# Designing a minibinder against a Porphyromonas nitroreductase domain-containing protein

The target is a nitroreductase domain-containing protein from Porphyromonas.

Target sequence: MSHVHFISSKRKSIRKFAPVPVPQEAVQEILEVGLRAPSSMSTNATRFIVVEDKSTLEALSKSKKMGSKFLAEAPLAIVVAVDLNKSRRPEAEAAIAATMMQLAVTDLELGSCWIHVADSTSPEGEESEAIVKRVLNTPPSIGVLCILALGVPANDEDLAFRDIEIDWGRVSIDTFKDIED

Starting binder: MSEEEFIEIFQSIMLFFVEIRRALYRGGLSDDEYARLIRRYAEPVLRRVKRSRDPALVRKMIRLLERLRELFEARGYRRSAEALEEEIRRVRS

The two are predicted to dock like this:
């Protein structure tokens, strides 16, 4: 089994973390991976905001109607953003970087969870991105795709290999072909 | 054991894992040099883990040593993998 295959078989959303800090050396490696992500025409428009301040994490946890509350208990988050004035494909570039970073997190025996911000709303109906940008004091030119919560998993079983049945019917060769029963 | 001491030992285990893994991916060392690096970095952490008598710290150390062993074996570093197996046996004893 290749190393990339092994990592991809382990990565899943992990929302509960041990009460220990993430080593700075691990955070640095994760950021280096994100900063190396491919971009259209090498614009390098992605931006990353590391959040470890507890009050800031609590504020971010309130940004979505569903799926962000656990962030208040996370030891660390990385907000994945993009300079809209530089990027030709902002959503795609940010998603590529965030996905590569999630694989790096898993390879470091850490856990992460993708908290989608773009096109999301708070319990009060405000756009989640507007809340996140206000909390982080970002300028109008910065778009926010997601927040990656990360830390040491509270349960090591969450890092176990996942033997997922592969649906080969979703693969076509040369042209699109429907799945035959 | 205090909560502060538990956290400190846990972070030492994680740092050991991160640093040995980083050294492997960077390359540039022989199998013998990796094996020596592993033994050098493991010794103080393993001593603290065993002295703690904390089952969670023991389990974490073993899990990360096993992950490192798998990584070194996959790259053909037989002596380094043997060094890691020896450390696993020491943690279990």
């Amino acid at each position: 089994m290749s190393h990339v295959h092994f990592i991809s078989s382990k990565r899943k959303s992990i929302r509960k973390f041990a009460p220990v800090p993430v080593p700075q050396e691990a955070v640095q490696e994760i950021l280096e991976v994100g900063l190396r992500a491919p971009s259209s025409m090498s614009t390098n428009a992605t931006r990353f905001i590391v959040v470890e301040d507890k009050s800031t994490l609590e504020a971010l946890s309130k940004s979505k109607k569903m799926g962000s509350k656990f962030l208040a208990e996370a030891p660390l988050a990385i907000v994945v953003a993009v300079d809209l004035n530089k990027s030709r494909r902002p959503e795609a570039e940010a998603a590529i970087a965030a996905t590569m970073m999630q694989l790096a997190v898993t390879d470091l025996e850490l856990g992460s969870c993708w908290i989608h911000v773009a096109d999301s709303t708070s319990p009060e109906g405000e756009e989640s991105e507007a809340i996140v940008k206000r909390v982080l004091n970002t300028p109008p030119s910065i778009g926010v795709l997601c927040i990656l919560a990360l830390g040491v998993p509270a349960n090591d079983e969450d890092l176990a290999f996942r033997d997922i049945e592969i649906d080969w019917g979703r693969v076509s060769i040369d042209t699109f072909k429907d799945i035959e029963d | 054991m205090s909560e502060e001491e538990f956290i400190e030992i846990f972070q030492s285990i994680m740092l050991f894992f991160v640093e040995i893994r980083r050294a492997l991916y960077r390359g540039g060392l022989s199998d013998d040099e990796y094996a020596r690096l592993i033994r050098r970095y493991a010794e103080p952490v393993l001593r603290r883990v065993k002295r703690s008598r904390d089952p969670a710290l023991v389990r974490k150390m073993i899990r990360l040593l096993e992950r490192l062993r798998e990584l070194f074996e996959a790259r053909g570093y037989r002596r380094s993998a043997e060094a890691l197996e020896e450390e696993i046996r020491r943690v279990r004893s």

Every structure here is a prediction, and every effect on binding is a judgment computed from the modelled interface rather than a measurement.

## Step 1

Problem: What does Phe10→His + Arg48→Lys, in the binder's first and second helices, do to the design?

Solution: It ranks better and becomes the parent, the design on which further mutations are made. His10 rests against target Val20 and Val152 as phenylalanine does, but with a smaller, more polar ring. Position 48 stays positive and out of contact. The contacts do not explain the gain, and neither mutation can be credited alone.

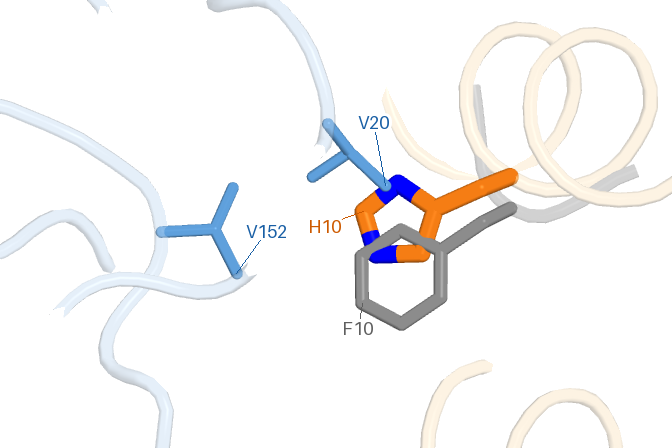
Phe10→His beside target Val20 and Val152, with the old side chain gray, the new one orange and the target's residues blue. The close-ups each come from a single predicted structure, whose polar contacts are dashed; only those that persist from model to model count as bonds in the text.

## Step 2

Problem: How does Val18→Arg fare in helix 1?

Solution: The calculation strongly disfavors it, so the parent stays. Valine only grazes target Glu25, Ala26 and Leu108, and with arginine the binder cannot be placed reliably. Despite the nearby glutamate, a long, charged side chain probably fits this partly nonpolar spot poorly.

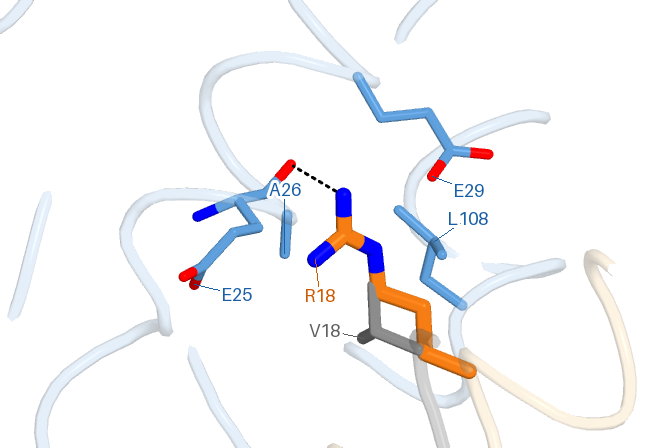
Val18→Arg with target Glu25, Ala26, Glu29 and Leu108.

## Step 3

Problem: What about Val18→Ile at the same position?

Solution: This mutation is favored and carried forward. Isoleucine settles against target Pro23 and Ala26, suggesting that one extra carbon fills space that valine leaves open, without arginine's length or charge. Nearby, binder Arg22 now leans on target Glu25, and binder Glu19 no longer sits close to that like charge.

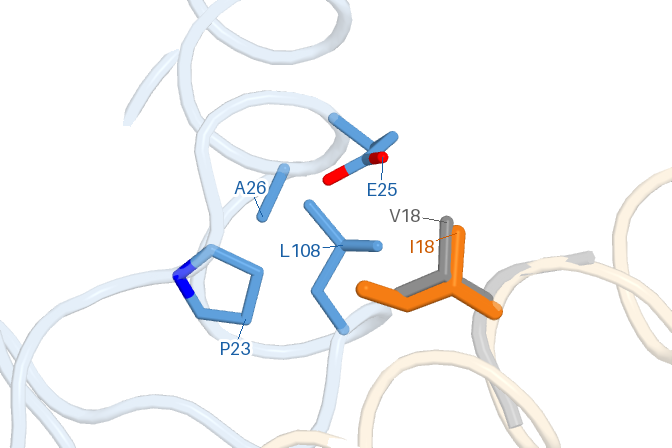
Val18→Ile with target Pro23, Glu25, Ala26 and Leu108.

## Step 4

Problem: Where does Val58→Arg, in helix 3, leave the design?

Solution: It ranks worse and is dropped. Neither side chain engages the target, yet binder Arg22 loses its packing against target Glu25, Tyr25 its hydrogen bond to target Asp107, and Lys60 its salt bridge to target Asp156. Replacing a nonpolar residue with a charge may disturb how the binder's helices sit together.

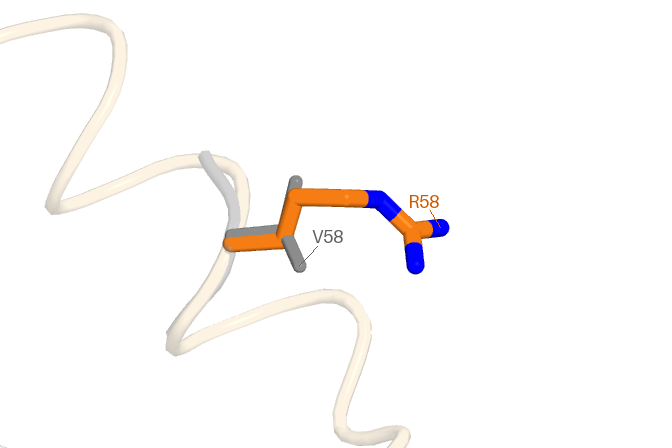
Val58→Arg, with no target residue near enough to draw.

## Step 5

Problem: What follows from Glu66→Gln + Arg75→Tyr, both in helix 3?

Solution: The pair ranks far worse than the parent. Both positions lie off the interface before and after. Binder Arg63 gains a salt bridge to target Asp156, while losing its packing there and its hydrogen bond to the backbone of target Leu159. These shifts do not readily explain so large a drop.

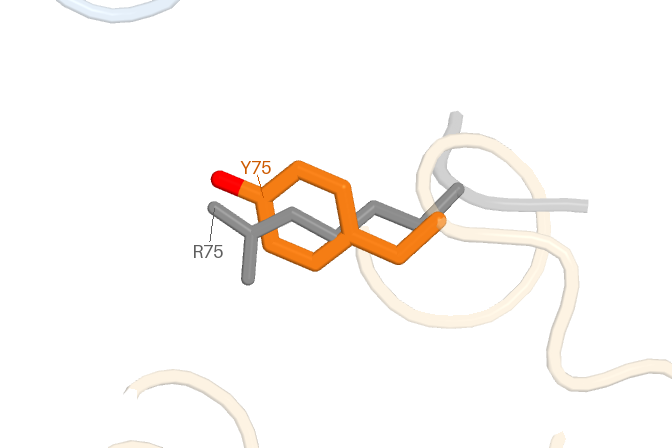
Arg75→Tyr, with no target residue close enough to show.

## Step 6

Problem: How does Arg21→Tyr + Arg67→Leu, in helices 1 and 3, compare with the parent?

Solution: It is heavily disfavored. In the parent, Arg21 forms salt bridges with target Glu29 and Asp107, and Arg67 with target Glu109. Tyr21 still hydrogen-bonds to Asp107 and Leu67 still touches Glu109, but neither offers a positive charge. Leaving this acidic patch without its partners is a likely cause, though each mutation's share is unknown.

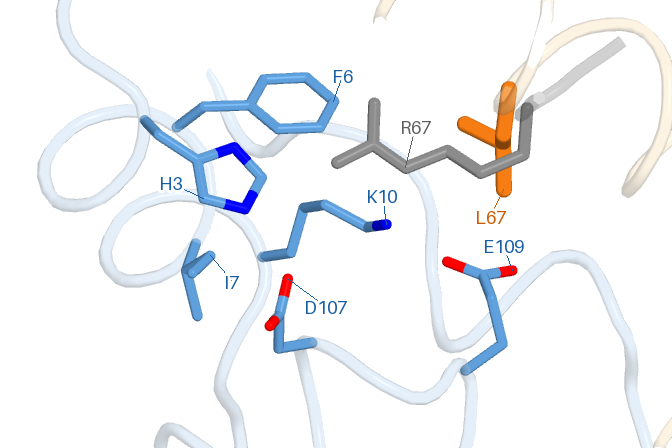
Arg67→Leu amid target residues including Phe6, Lys10, Asp107 and Glu109.

## Step 7

Problem: What is the effect of Arg63→Ala in helix 3?

Solution: The ranking is about the same, and the parent is retained. Arg63 lies against target Asp156 and Leu159 and hydrogen-bonds to their backbones, all of which alanine gives up. A residue can look busy at an interface and still contribute little to predicted binding.

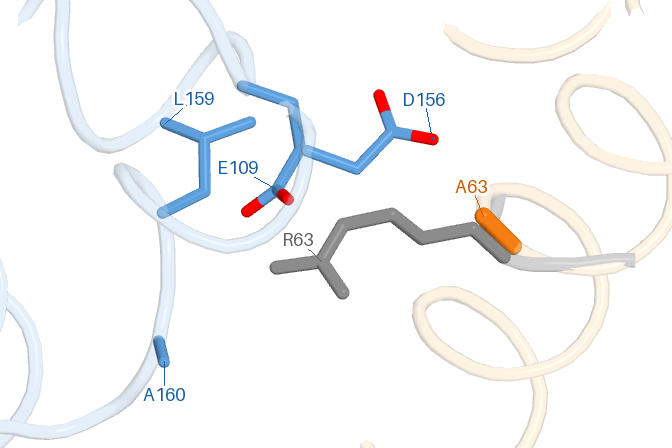
Arg63→Ala with target Glu109, Asp156, Leu159 and Ala160.

## Step 8

Problem: How does the calculation treat Tyr41→Lys + Ala74→Met, in helices 2 and 3?

Solution: It shows no real preference, so the pair is not adopted. Position 41 stays clear of the target with either residue. The longer Met74 reaches target His3, which alanine does not, but the added contact brings no evident benefit in this combination.

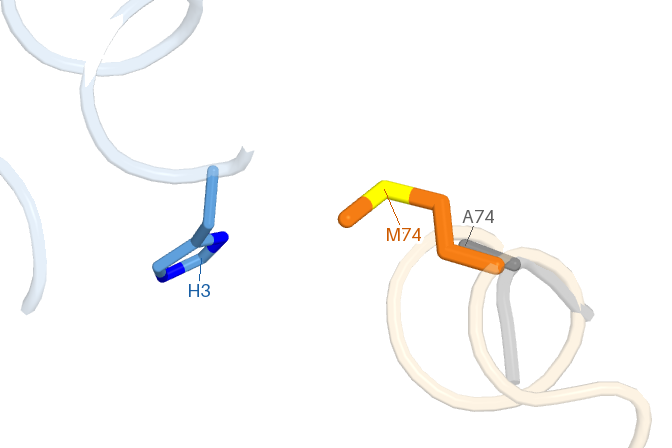
Ala74→Met beside target His3.

## Step 9

Problem: What happens with Arg21→Asn + Arg67→Ala?

Solution: The design ranks far worse. Asn21 only brushes target Asp107, and Ala67 touches target Glu109 without pairing with its charge. Binder Arg22 also lets go of target Glu25, and binder Lys60 loses its bridge to target Asp156. New packing by binder Met14 and Ile18 does not make up the difference. As in step 6, the lost salt bridges are a plausible reason.

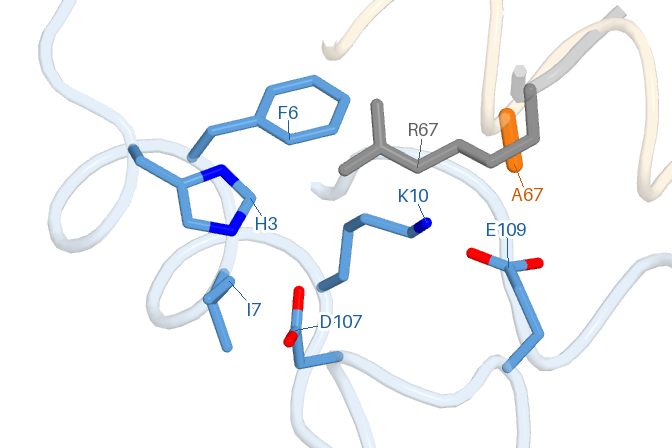
Arg67→Ala near target His3, Phe6, Lys10, Asp107 and Glu109.

## Step 10

Problem: Where does Met14→Phe + Leu64→Phe, in helices 1 and 3, rank?

Solution: Far worse than the parent. Phe14 keeps methionine's contact with target Pro23 and adds target Leu110 and Val152, while Phe64 meets target Glu109 as leucine does. However, binder Tyr25 loses its hydrogen bond to target Asp107, and binder Arg63 its packing against target Asp156. One or both rigid rings may nudge the helices out of position.

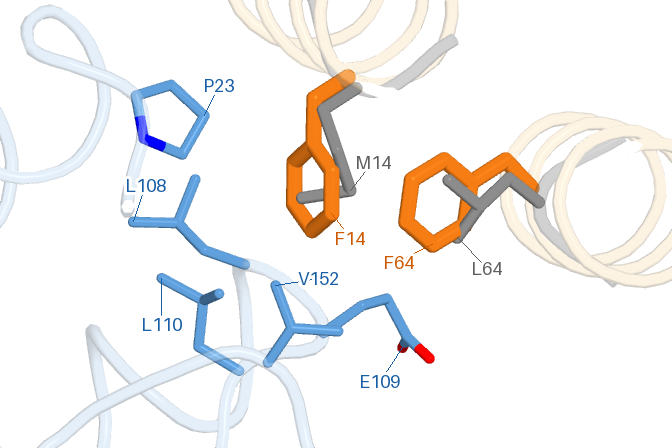
Met14→Phe + Leu64→Phe with target Pro23, Leu108, Glu109, Leu110 and Val152.

## Step 11

Problem: What comes of Lys60→Ile + Arg67→Tyr in helix 3?

Solution: The calculation disfavors the pair. Ile60 gives up lysine's salt bridge to target Asp156. Tyr67 preserves the packing against target Phe6 and Glu109 and adds a hydrogen bond to target Asp107, but cannot form arginine's bridge to Glu109. Losing these charge pairs seems to outweigh any relief from removing a positive charge near target Lys10.

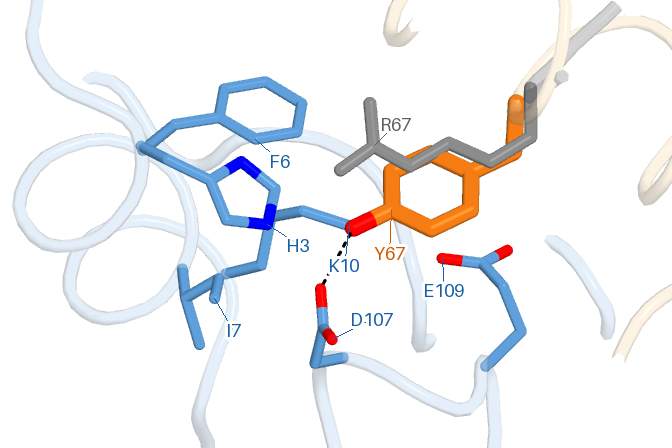
Arg67→Tyr near target Phe6, Lys10, Asp107 and Glu109.

## Step 12

Problem: How does the design respond to Arg21→Leu + Leu71→Gly, in helices 1 and 3?

Solution: It ranks much worse. Leu21 merely skims target Asp107 and Leu108, and arginine's salt bridges are gone. Gly71 gives up only a faint contact with target His3. Position 21 is again a suspect, although glycine can also destabilize a helix.

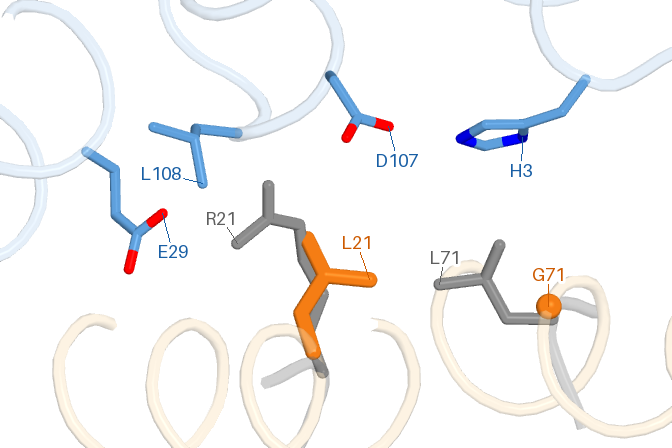
Arg21→Leu + Leu71→Gly with target His3, Glu29, Asp107 and Leu108.

## Step 13

Problem: What does Tyr41→Lys + Arg75→Tyr do, in helices 2 and 3?

Solution: The combination is favored and becomes the new parent. Neither position has a lasting contact with the target, before or after. Binder Arg63 trades its hydrogen bond to the backbone of target Leu159 for a salt bridge with target Asp156, but that trade also occurs in step 5, so the contacts leave the gain unexplained. Set beside steps 5 and 8, this suggests that a mutation should not be judged from a single pairing.

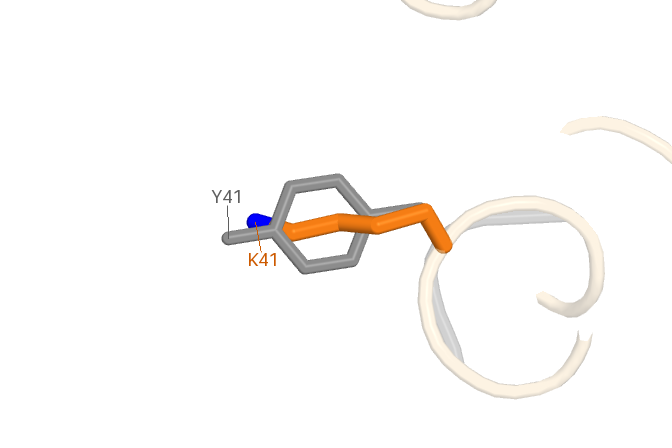
Tyr41→Lys, with no target residue within drawing distance.

## Step 14

Problem: How does Tyr25→Asp + Arg67→Leu fare, in helices 1 and 3?

Solution: It is strongly disfavored. Binder Tyr25 lies against target His3 and Asp107 and hydrogen-bonds to both, whereas aspartate holds neither. Leu67 keeps the packing against target Phe6 and Glu109 but not the salt bridge, and binder Arg21 loses its bridge to target Glu29. Adding a negative charge while removing a positive one probably suits this acidic surface badly.

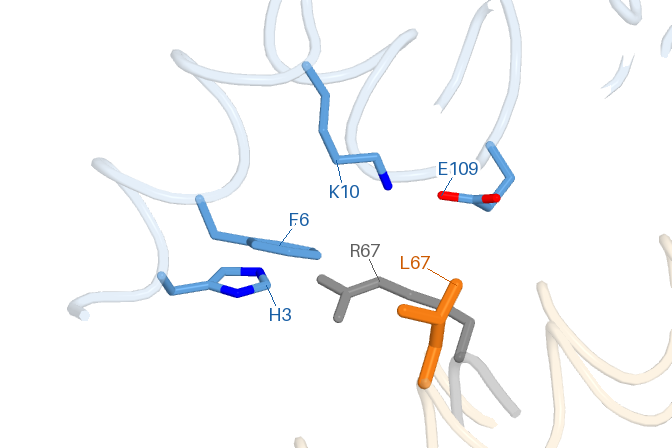
Arg67→Leu with target His3, Phe6, Lys10 and Glu109.

## Step 15

Problem: What is the effect of Leu71→Met in helix 3?

Solution: The design ranks roughly level with the parent, which stays. Leucine makes only glancing contact with target His3, and methionine makes none that persists. This peripheral position appears to accept either nonpolar side chain.

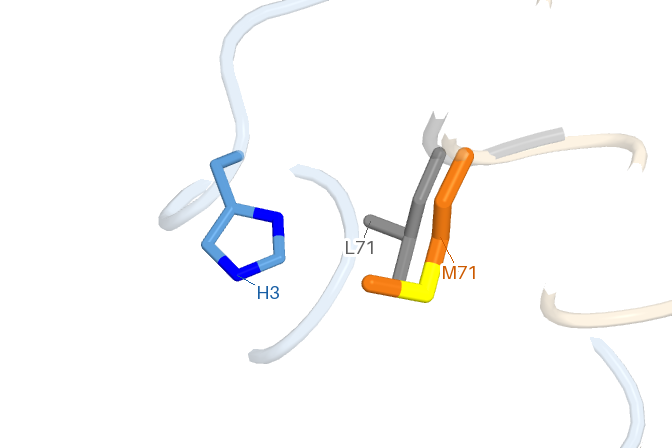
Leu71→Met beside target His3.

## Step 16

Problem: What happens with Arg21→Lys + Asp54→Asn, in helix 1 and a loop?

Solution: The pair ranks far worse. Lys21 keeps the salt bridge and backbone hydrogen bond to target Asp107, but loses the bridge to target Glu29 and the packing against target Asp107 and Leu108. Binder Arg63 also loses its bridge to target Asp156. Position 54 is away from the target in both designs, though an indirect effect remains possible. Charge alone seems insufficient at position 21, where arginine's broad guanidinium group can span neighboring acids.

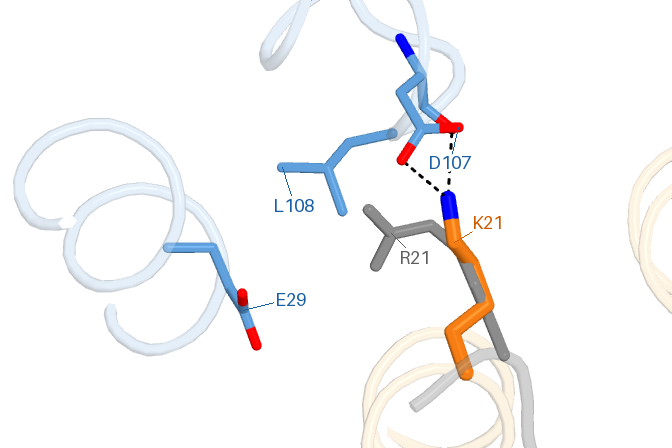
Arg21→Lys with target Glu29, Asp107 and Leu108.

## Step 17

Problem: Where does Phe17→Leu + Leu64→Pro, in helices 1 and 3, leave the design?

Solution: The calculation disfavors it by a wide margin. In the parent, Phe17 covers target Leu108 and Glu109, and Leu64 also meets Glu109. The variant has no trustworthy predicted placement, so its contacts cannot be read. Proline may break helix 3, and the smaller Leu17 may leave a gap.

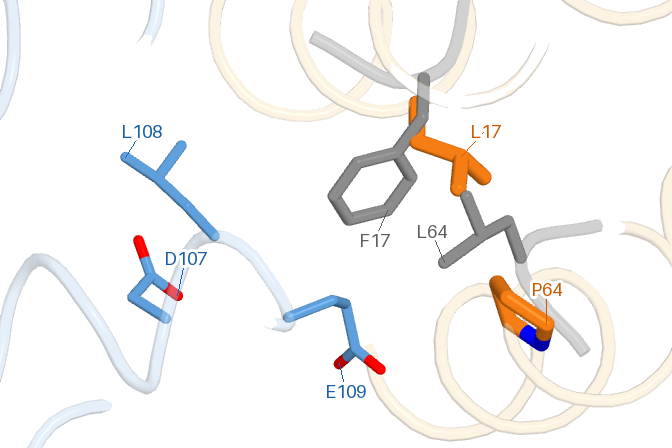
Phe17→Leu + Leu64→Pro with target Asp107, Leu108 and Glu109.

## Step 18

Problem: How does Arg22→Pro + Lys60→Gln, in helices 1 and 3, compare with the parent?

Solution: It ranks far worse and is not kept. Pro22 loses arginine's salt bridge to target Glu29, along with its packing and backbone hydrogen bond at target Glu25. Gln60 loses the bridge to target Asp156. Binder Arg21 and Tyr25 also shed some contact with target Asp107, as might be expected if proline distorts helix 1.

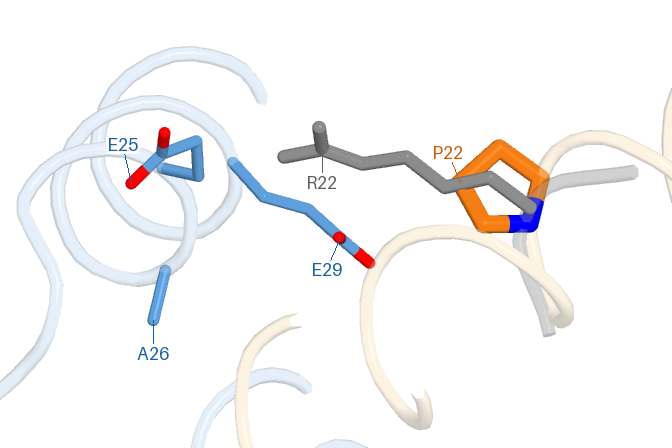
Arg22→Pro with target Glu25, Ala26 and Glu29.

## The resulting design and what the target wants

The best design is the parent from step 13, which carries Phe10→His + Val18→Ile + Tyr41→Lys + Arg48→Lys + Arg75→Tyr. It ranks far better than the starting binder, and its interface is predicted with confidence.

Final binder: MSEEEFIEIHQSIMLFFIEIRRALYRGGLSDDEYARLIRRKAEPVLRKVKRSRDPALVRKMIRLLERLRELFEAYGYRRSAEALEEEIRRVRS

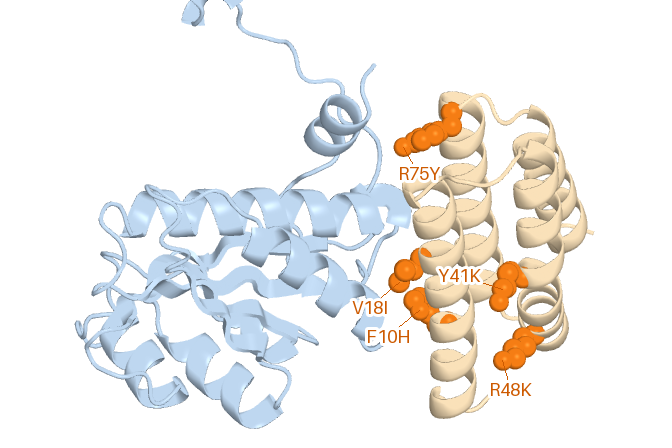
The whole final complex, with the target pale blue, the binder pale orange and the side chains that differ from the start as orange spheres.

The predictions favor a first helix that lays well-fitted side chains along the target's nonpolar patches. Binder His10 meets target Val20 and Val152, Met14 and Ile18 meet target Pro23, and Phe17 covers target Leu108. Isoleucine at position 18 is the only improvement traced to a single mutation, and it points to a medium-sized nonpolar residue there.

They also favor positive side chains facing the target's acids: Arg21 between target Glu29 and Asp107, Arg22 by target Glu25 and Glu29, Lys60 at target Asp156 and Arg67 at target Glu109. Binder Tyr25 adds a hydrogen-bonding ring against target His3 and Asp107. Every variant that replaces Arg21 or Arg67 ranks worse, though each carries a second mutation. Binder positions 63 and 71 look more tolerant.

The calculation disfavors arginine at binder positions 18 and 58, as well as combinations that remove those salt bridges, put an acid at position 25, place phenylalanine at both 14 and 64, or introduce proline or glycine into a helix. Extra contacts do not guarantee better predicted binding, and mutations away from the interface can move the ranking in either direction.